A nanobody interface with a halobacterial monooxygenase

The binder covered a patch on an antibiotic biosynthesis monooxygenase from Halobacteria where a helical stretch runs into a loop, beside hydrophobic strand residues. It was a nanobody (VHH) of 121 residues, numbered here sequentially along the chain rather than by an antibody scheme. Nothing was assayed: all structures and effects on binding were computed predictions.

Target sequence: MIVLHASFPIKPEKREQAIELTDDLVEGSNQEDGTIEYRATVDLQDENVIRFIERYEDAEALEAHTQTDHYQAFGEHLPDLLDGEPEVLRFDVESMEALDV

Starting binder: EVQLLESGGGLVQPGGSLRLSCAASGFTSTNLYMSWVRQAPGKGPEWVSGILADLGFTYYADSVKGRFTISRDNSKNTLYLQMNSLRAEDTAVYYCARNILRDLDSDDFYRGQGTLVTVSS

The predicted pose of the binder on its target:
Amino acid sequence: MIVLHASFPIKPEKREQAIELTDDLVEGSNQEDGTIEYRATVDLQDENVIRFIERYEDAEALEAHTQTDHYQAFGEHLPDLLDGEPEVLRFDVESMEALDV
Amino acid sequence: EVQLLESGGGLVQPGGSLRLSCAASGFTSTNLYMSWVRQAPGKGPEWVSGILADLGFTYYADSVKGRFTISRDNSKNTLYLQMNSLRAEDTAVYYCARNILRDLDSDDFYRGQGTLVTVSS
């Protein structure tokens, strides 16, 4: 299982546009067969940072995600939206457990 | 600490091809936006192409789309620009740059010394 944590620093004047553009990306990504979870969030400590929390069954599923129309369409906007370098962390996970809280 | 070294420029006839290289050092992240910027004699800098390699995105100025191809070899930490169907207006000093955006005035803009490409009949 692969987990991605991504952060995208957004120009303050582009924030609303960037959030709106994530709608199709998130919807399309959650319909992919190999995608377990795909979520976009705004960072509470920096409202101009959009964070993605992503889970994929395997590397083939992640590769397939990068070839989708909704992924490519979002990527075309990035140079006009970004205010800093994106960070993408990949975690290769052997097991995951939901804790009772 | 970040160092960028461009190479592969030269004299070429119209319609010819060149491959530019940029050796990068002083950073280990492959998440960085990298780009090629050119400056023709007596003109301001012009963004040519950019890449977000780990995200799988490439970007091109309209003037070079279909003729130029940007790529990165992460194992060699090297950026490339394949230039085909060269024209006289492509004559410039080409710079490899590390910046977040197409904004050439950014405080995070780093570039090398450049490599001269001359396209002349």
């Amino acid at each position: 299982m692969i987990v991605l944590h991504a952060s995208f620093p957004i120009k303050p004047e582009k924030r609303e546009q960037a959030i709106e553009l994530t709608d199709d990306l998130v919807e399309g990504s959650n319909q992919e067969d190999g995608t377990i979870e795909y979520r976009a969030t705004v960072d509470l400590q920096d409202e101009n940072v959009i964070r993605f929390i992503e889970r994929y069954e395997d590397a083939e599923a992640l590769e397939a995600h990068t070839q989708t129309d909704h992924y490519q369409a979002f990527g075309e906007h990035l140079p006009d939206l970004l205010d800093g370098e994106p960070e993408v962390l990949r975690f290769d996970v052997e097991s995951m457990e939901a804790l009772d809280v | 600490e970040v160092q960028l070294l461009e190479s592969g420029g030269g004299l070429v006839q119209p319609g010819g091809s060149l491959r530019l290289s940029c050796a990068a050092s002083g950073f280990t992240s492959t998440n960085l936006y990298m780009s090629w910027v050119r400056q023709a004699p007596g003109k301001g800098p012009e963004w040519v192409s950019g890449i977000l390699a780990d995200l799988g995105f490439t970007y091109y100025a309209d003037s070079v789309k279909g003729r130029f191809t940007i790529s990165r070899d992460n194992s060699k930490n090297t950026l490339y620009l394949q230039m085909n169907s060269l024209r006289a207006e492509d004559t410039a000093v080409y710079y490899c740059a590390r910046n977040i955006l197409r904004d050439l005035d950014s405080d995070d803009f780093y570039r090398g010394q450049g490599t001269l490409v001359t396209v002349s009949s």

In the starting design, the binder's CDR2 residues L55, F57 and Y59 lay against target F8 and the helical stretch from Y71 to P79. In CDR1, N31 hydrogen-bonded to the backbone of target V88, and L32 rested on target E85. In CDR3, I100 covered target G84 and E85, while R98 and R102 formed salt bridges with target E85 and D80, respectively. Each trial made a mutation in the parent, meaning the best binder so far, and was compared with it.

Y33L was expected to weaken binding. The tyrosine, in CDR1, had no consistent contact with the target, yet with leucine the binder could no longer be placed reliably. The contacts did not explain the loss.

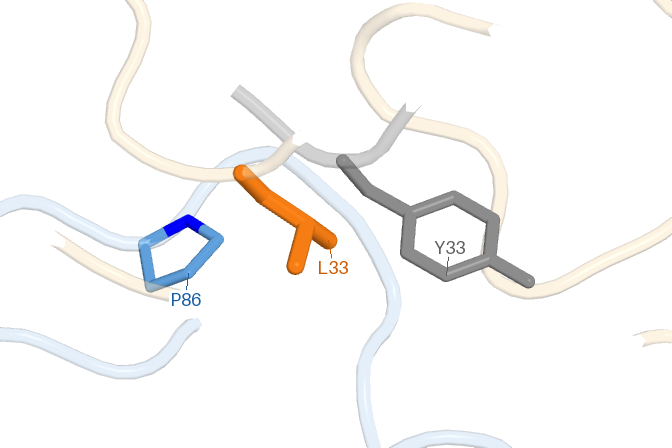
Y33L near target P86, with the old side chain in gray, the new one in orange and the target in blue. Here and below, any dashes link polar atoms that lie close in one sampled model; the description keeps to bonds found in a majority of the models.

The prediction for I100N was essentially no change in binding. The CDR3 isoleucine had lain against target G84 and E85, whereas the more polar asparagine made no lasting contact. That packing apparently contributed little, and the parent was retained.

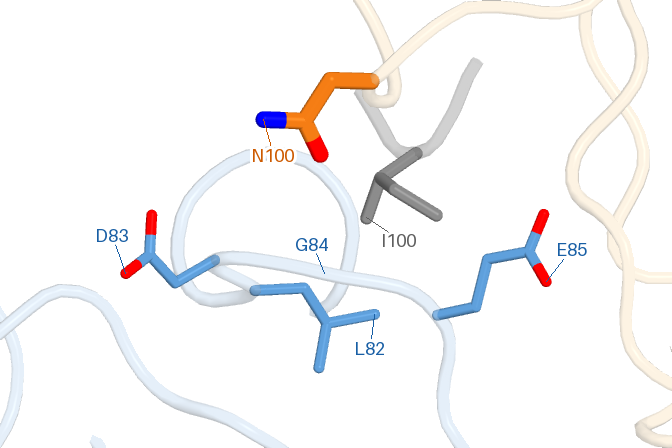
I100N beside target L82, D83, G84 and E85.

For binding to the target, Y59R was predicted to be highly detrimental. The CDR2 tyrosine had packed against target G75 and P79 and hydrogen-bonded to the G75 backbone; the arginine variant had no dependable binding pose. Glycine leaves a helix surface open to a flat ring, and a flexible, charged side chain probably could not reproduce that fit.

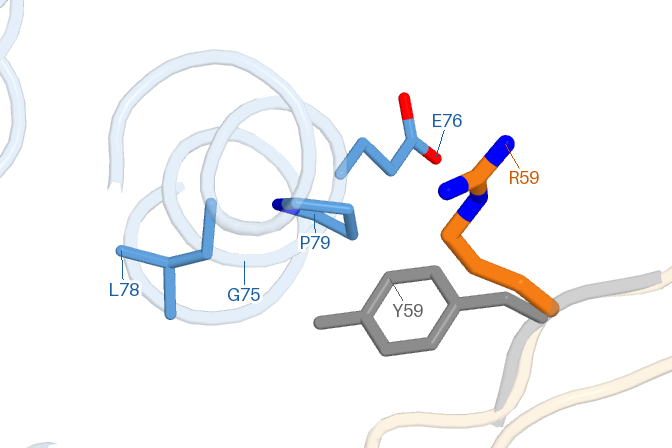
Y59R laid onto the parent's pose, with target G75, E76, L78 and P79.

With R98H, modelled binding got worse. The arginine at the base of CDR3 had formed a salt bridge with target E85, and with histidine the binder's placement became uncertain. Histidine is shorter and mostly uncharged at neutral pH, so it was probably a poorer partner for the glutamate.

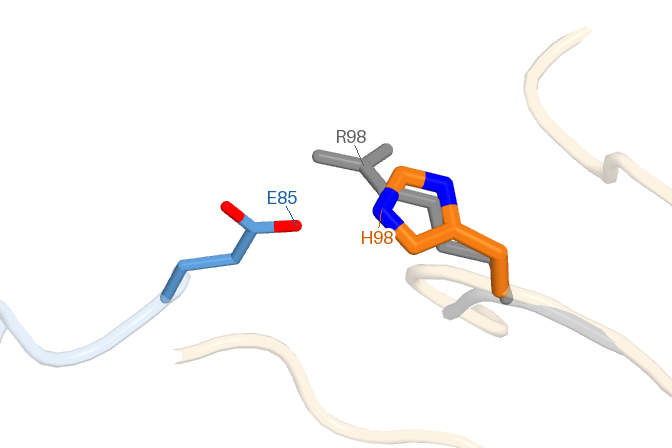
R98H laid onto the parent's pose, with target E85.

The R102F variant was computed to bind about as well as its parent. Phenylalanine kept this CDR3 position's packing against target P79 but gave up the salt bridge to D80, while binder L55 gained contact with target P86. Either the salt bridge was worth little or nonpolar contact made up for it. The mutation was not carried forward.

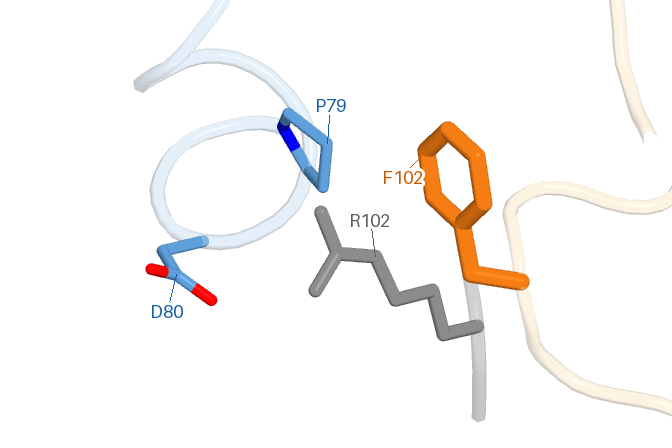
R102F beside target P79 and D80.

For this binder, Y59D greatly hindered predicted binding. Where the tyrosine had covered target G75 and P79 and bonded to the backbone, aspartate yielded no well-defined complex. It is short and, when charged, cannot donate a hydrogen bond from its side chain. Since both charges fared badly here, the likely cause was the loss of the tyrosine's ring and hydroxyl.

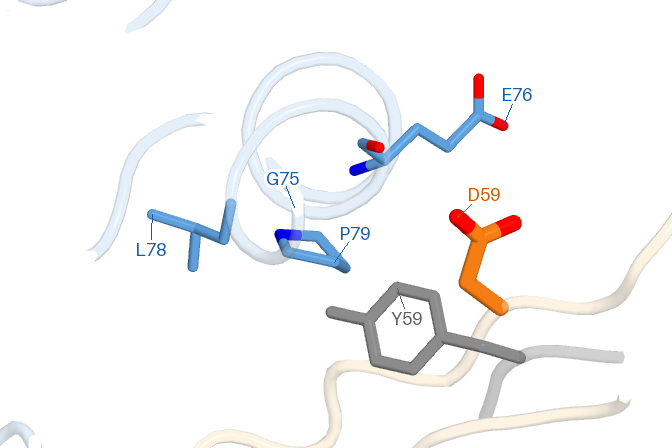
Y59D with target G75, E76, L78 and P79.

L55I was expected to weaken binding sharply. The CDR2 leucine had packed against target F8 while its backbone hydrogen-bonded to target Y71, but the isoleucine variant could not be positioned with confidence. The two residues share size and hydrophobic character, which pointed to shape: isoleucine branches next to the backbone and may have disturbed both interactions.

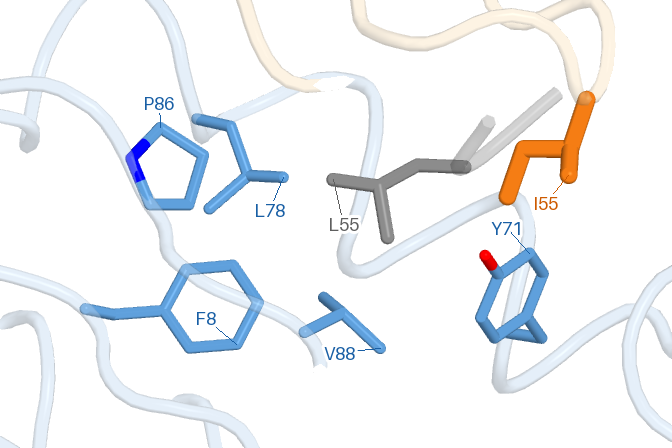
L55I laid onto the parent's pose, with target F8, Y71, L78, P86 and V88.

The computed result for F57H was a large loss in binding. The CDR2 phenylalanine had stretched across target Y71, Q72, G75 and L78, and histidine left the pose unresolved. Its ring is smaller and more polar, suggesting that aromatic character alone was not enough on this helix face.

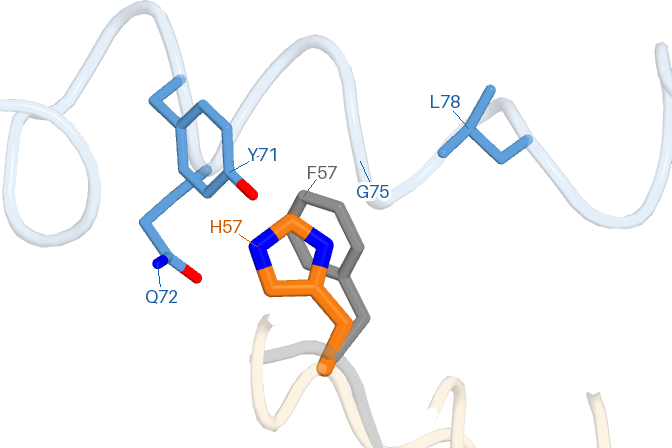
F57H laid onto the parent's pose, with target Y71, Q72, G75 and L78.

F57V was strongly detrimental to modelled binding. Valine kept the position hydrophobic, but no reliable arrangement replaced the ring's contacts with the helix. A short, branched side chain probably could not reach over target G75 to the residues around it.

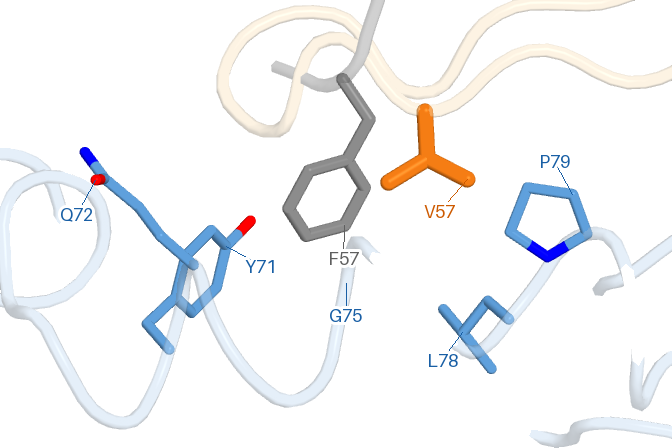
F57V with target Y71, Q72, G75, L78 and P79.

When it came to F57S, predicted binding got much worse. The binder had no convincing placement once serine replaced the ring. Small and polar, serine offers almost no nonpolar surface, and it presumably left target Y71 and L78 without their packing partner.

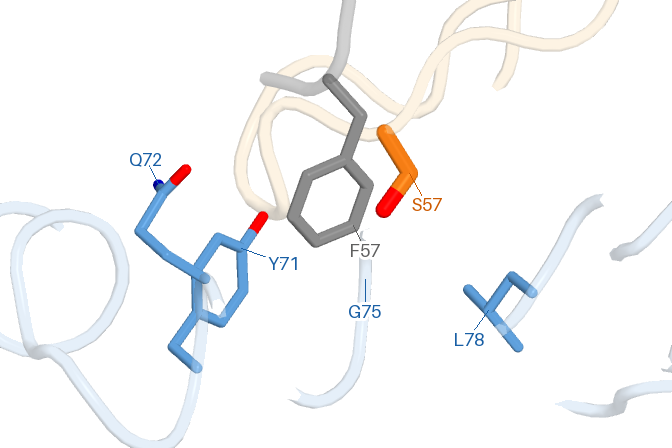
F57S with target Y71, Q72, G75 and L78.

The F57E variant was modelled as a far weaker binder than the parent. It too lacked a trustworthy pose. Glutamate has more reach than serine, but putting its charge where the ring had packed would probably be costly. Together, the substitutions at binder position 57 suggested a need for a large, flat, nonpolar side chain.

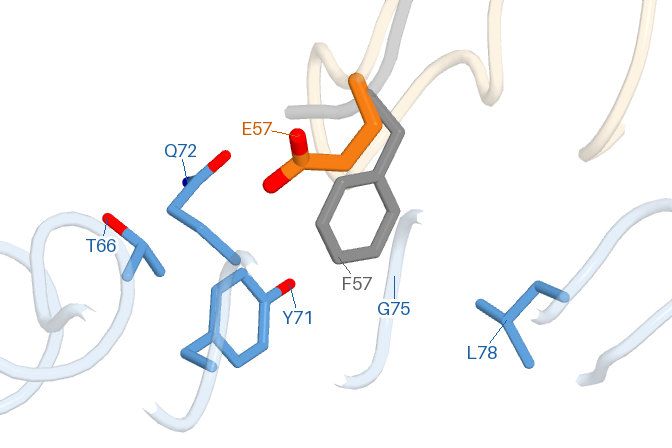
F57E laid onto the parent's pose, with target T66, Y71, Q72, G75 and L78.

In this binder, L32P helped predicted binding. The CDR1 leucine had rested on target E85, which proline only grazed. Elsewhere, however, binder S29 gained a hydrogen bond to E85, and binder L55 gained packing against target P86. Proline restricts the backbone, so the benefit may have come from a loop shape that positioned other residues better. This variant became the parent.

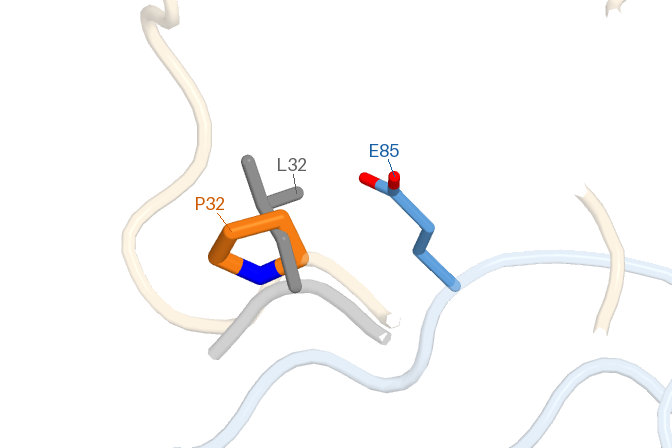
L32P beside target E85.

Y33L, now made in the parent carrying P32, was expected to improve binding. The tyrosine had only brushed target E85, whereas leucine packed against G84 and E85 and hydrogen-bonded to E85 through its own backbone. The same mutation had been unfavorable in the starting design, and the two parents differed only at position 32. Proline plausibly set up CDR1 so that leucine could settle against the target loop. The L32P/Y33L variant became the parent.

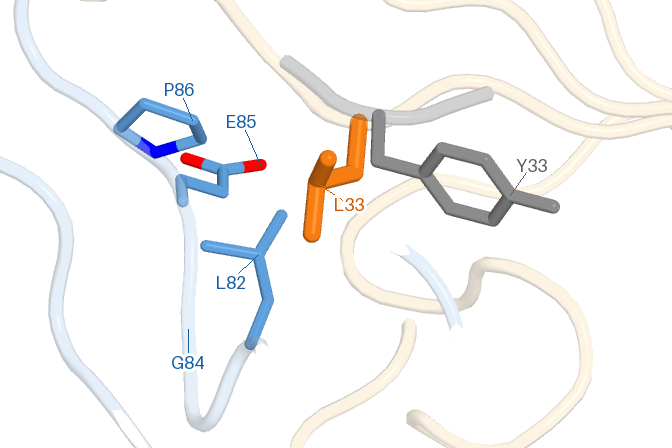
Y33L with target L82, G84, E85 and P86.

The prediction for R98K was a gain in binding. Lysine preserved the salt bridge to target E85, although the backbone hydrogen bond from binder L33 to E85 disappeared. The contacts alone did not account for the gain. Unlike histidine, lysine keeps a full positive charge, and its compact tip may have fitted better than arginine's. The L32P/Y33L/R98K variant became the parent.

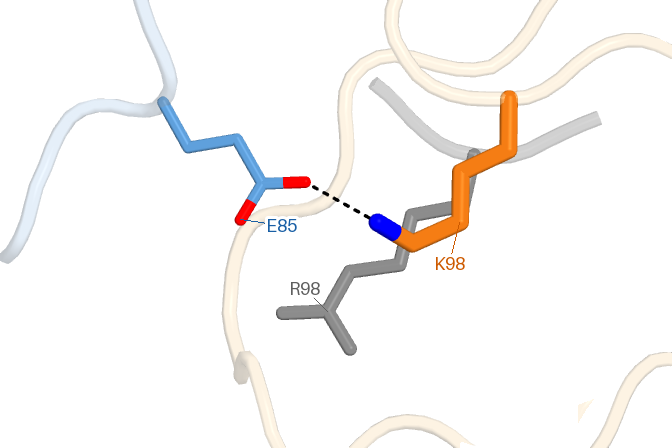
R98K beside target E85.

For modelled binding, N99D was roughly neutral. The CDR3 asparagine had made only glancing contact with target E85, and aspartate put a second negative charge near it. Binder N31 meanwhile gained a hydrogen bond to the backbone of target P86, which may have offset any repulsion. The parent was kept.

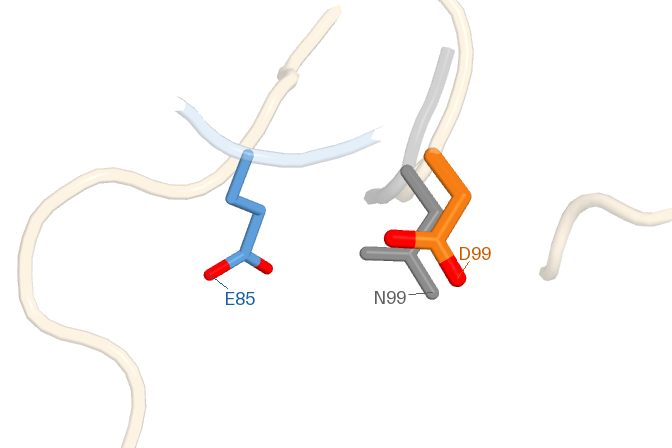
N99D beside target E85.

With N99G, predicted binding stayed about where it was. Glycine, like asparagine, scarcely met target E85. Binder L33 regained its backbone hydrogen bond to E85 but lost contact with target G84, and binder L55 came away from target P86. These changes seemed to balance, suggesting that the asparagine side chain was dispensable. The mutation was not adopted.

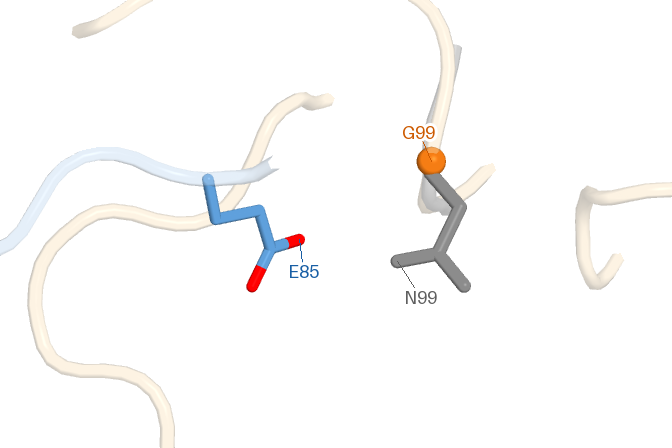
N99G beside target E85.

The L33A variant was computed to be a much weaker binder than the parent. Leucine had covered target G84 and E85, while alanine hardly reached E85. The salt bridge from binder K98 to E85 also went, as did the packing of binder L101 on target P79. The leucine's bulk therefore appeared to support CDR3's contacts as well as its own.

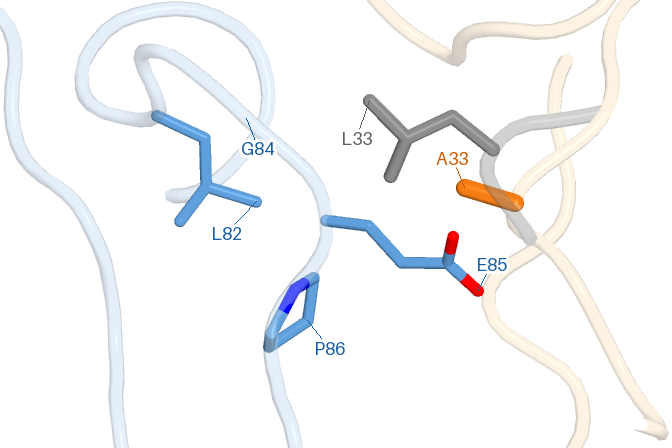
L33A with target L82, G84, E85 and P86.

N99Y severely hindered binding in the prediction. Asparagine had just touched target E85, whereas tyrosine found no stable contact and the binder shifted on the target. Binder L33 lost its packing on target G84, and binder L101 lost its packing on target P79. Since aspartate and glycine were tolerated, the likely problem was too little room for a large ring.

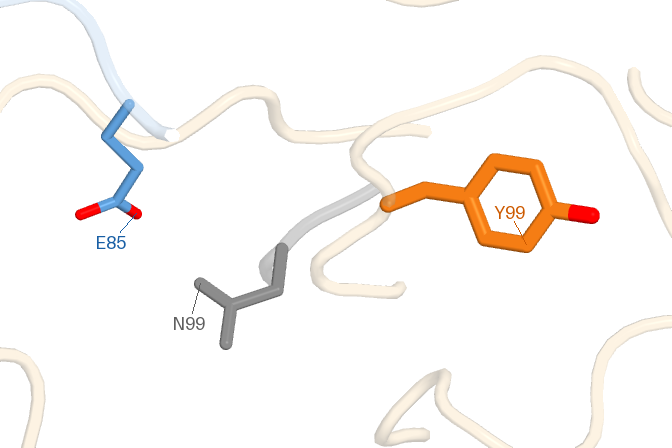
N99Y beside target E85.

L33S was expected to weaken binding substantially. Serine replaced the leucine's packing on target G84 and E85 with backbone and side-chain hydrogen bonds to E85. However, E85 lost its hydrogen bond with binder S29 and its salt bridge with binder K98. As with alanine, a small residue seemed unable to maintain the surrounding contacts, and the new hydrogen bonds did not compensate.

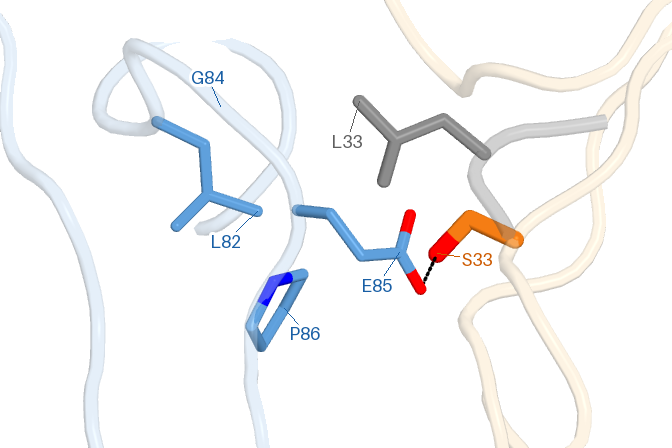
L33S with target L82, G84, E85 and P86.

The best design overall was L32P/Y33L/R98K. Its predicted binding ranked far above that of the starting design, and its interface was modelled with moderate confidence.

Final binder: EVQLLESGGGLVQPGGSLRLSCAASGFTSTNPLMSWVRQAPGKGPEWVSGILADLGFTYYADSVKGRFTISRDNSKNTLYLQMNSLRAEDTAVYYCAKNILRDLDSDDFYRGQGTLVTVSS

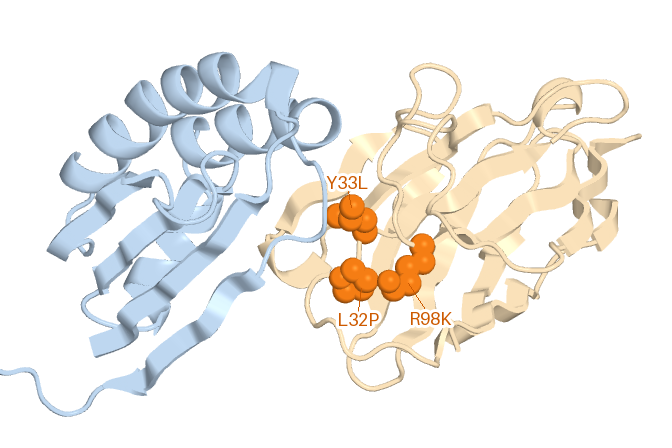
The whole final complex, with the target in pale blue, the binder in pale orange and the L32P/Y33L/R98K side chains as orange spheres.

Against this target, the predictions favored closely fitted packing from CDR2: L55 against target F8 and P86, F57 across target Y71, Q72, G75 and L78, and Y59 over target G75 and P79 with a hydrogen bond to the G75 backbone. Every replacement tried at these positions brought a large predicted loss. Binder L52 on target P86 and binder L101 on target P79 added further packing, though neither was varied.

At the target's G84 and E85 loop, the predictions favored proline at binder position 32, leucine at 33 once that proline was present, and a positive charge at 98, where lysine outranked arginine in the P32/L33 background. Binder S29 supplied a hydrogen bond to the same glutamate. There was more latitude elsewhere in CDR3, which tolerated aspartate or glycine at 99 and, in the starting design, asparagine at 100 or phenylalanine at 102. The predictions argued against isoleucine at 55, smaller or more polar residues at 57, charged residues at 59, histidine at 98, small side chains at 33 and a bulky ring at 99.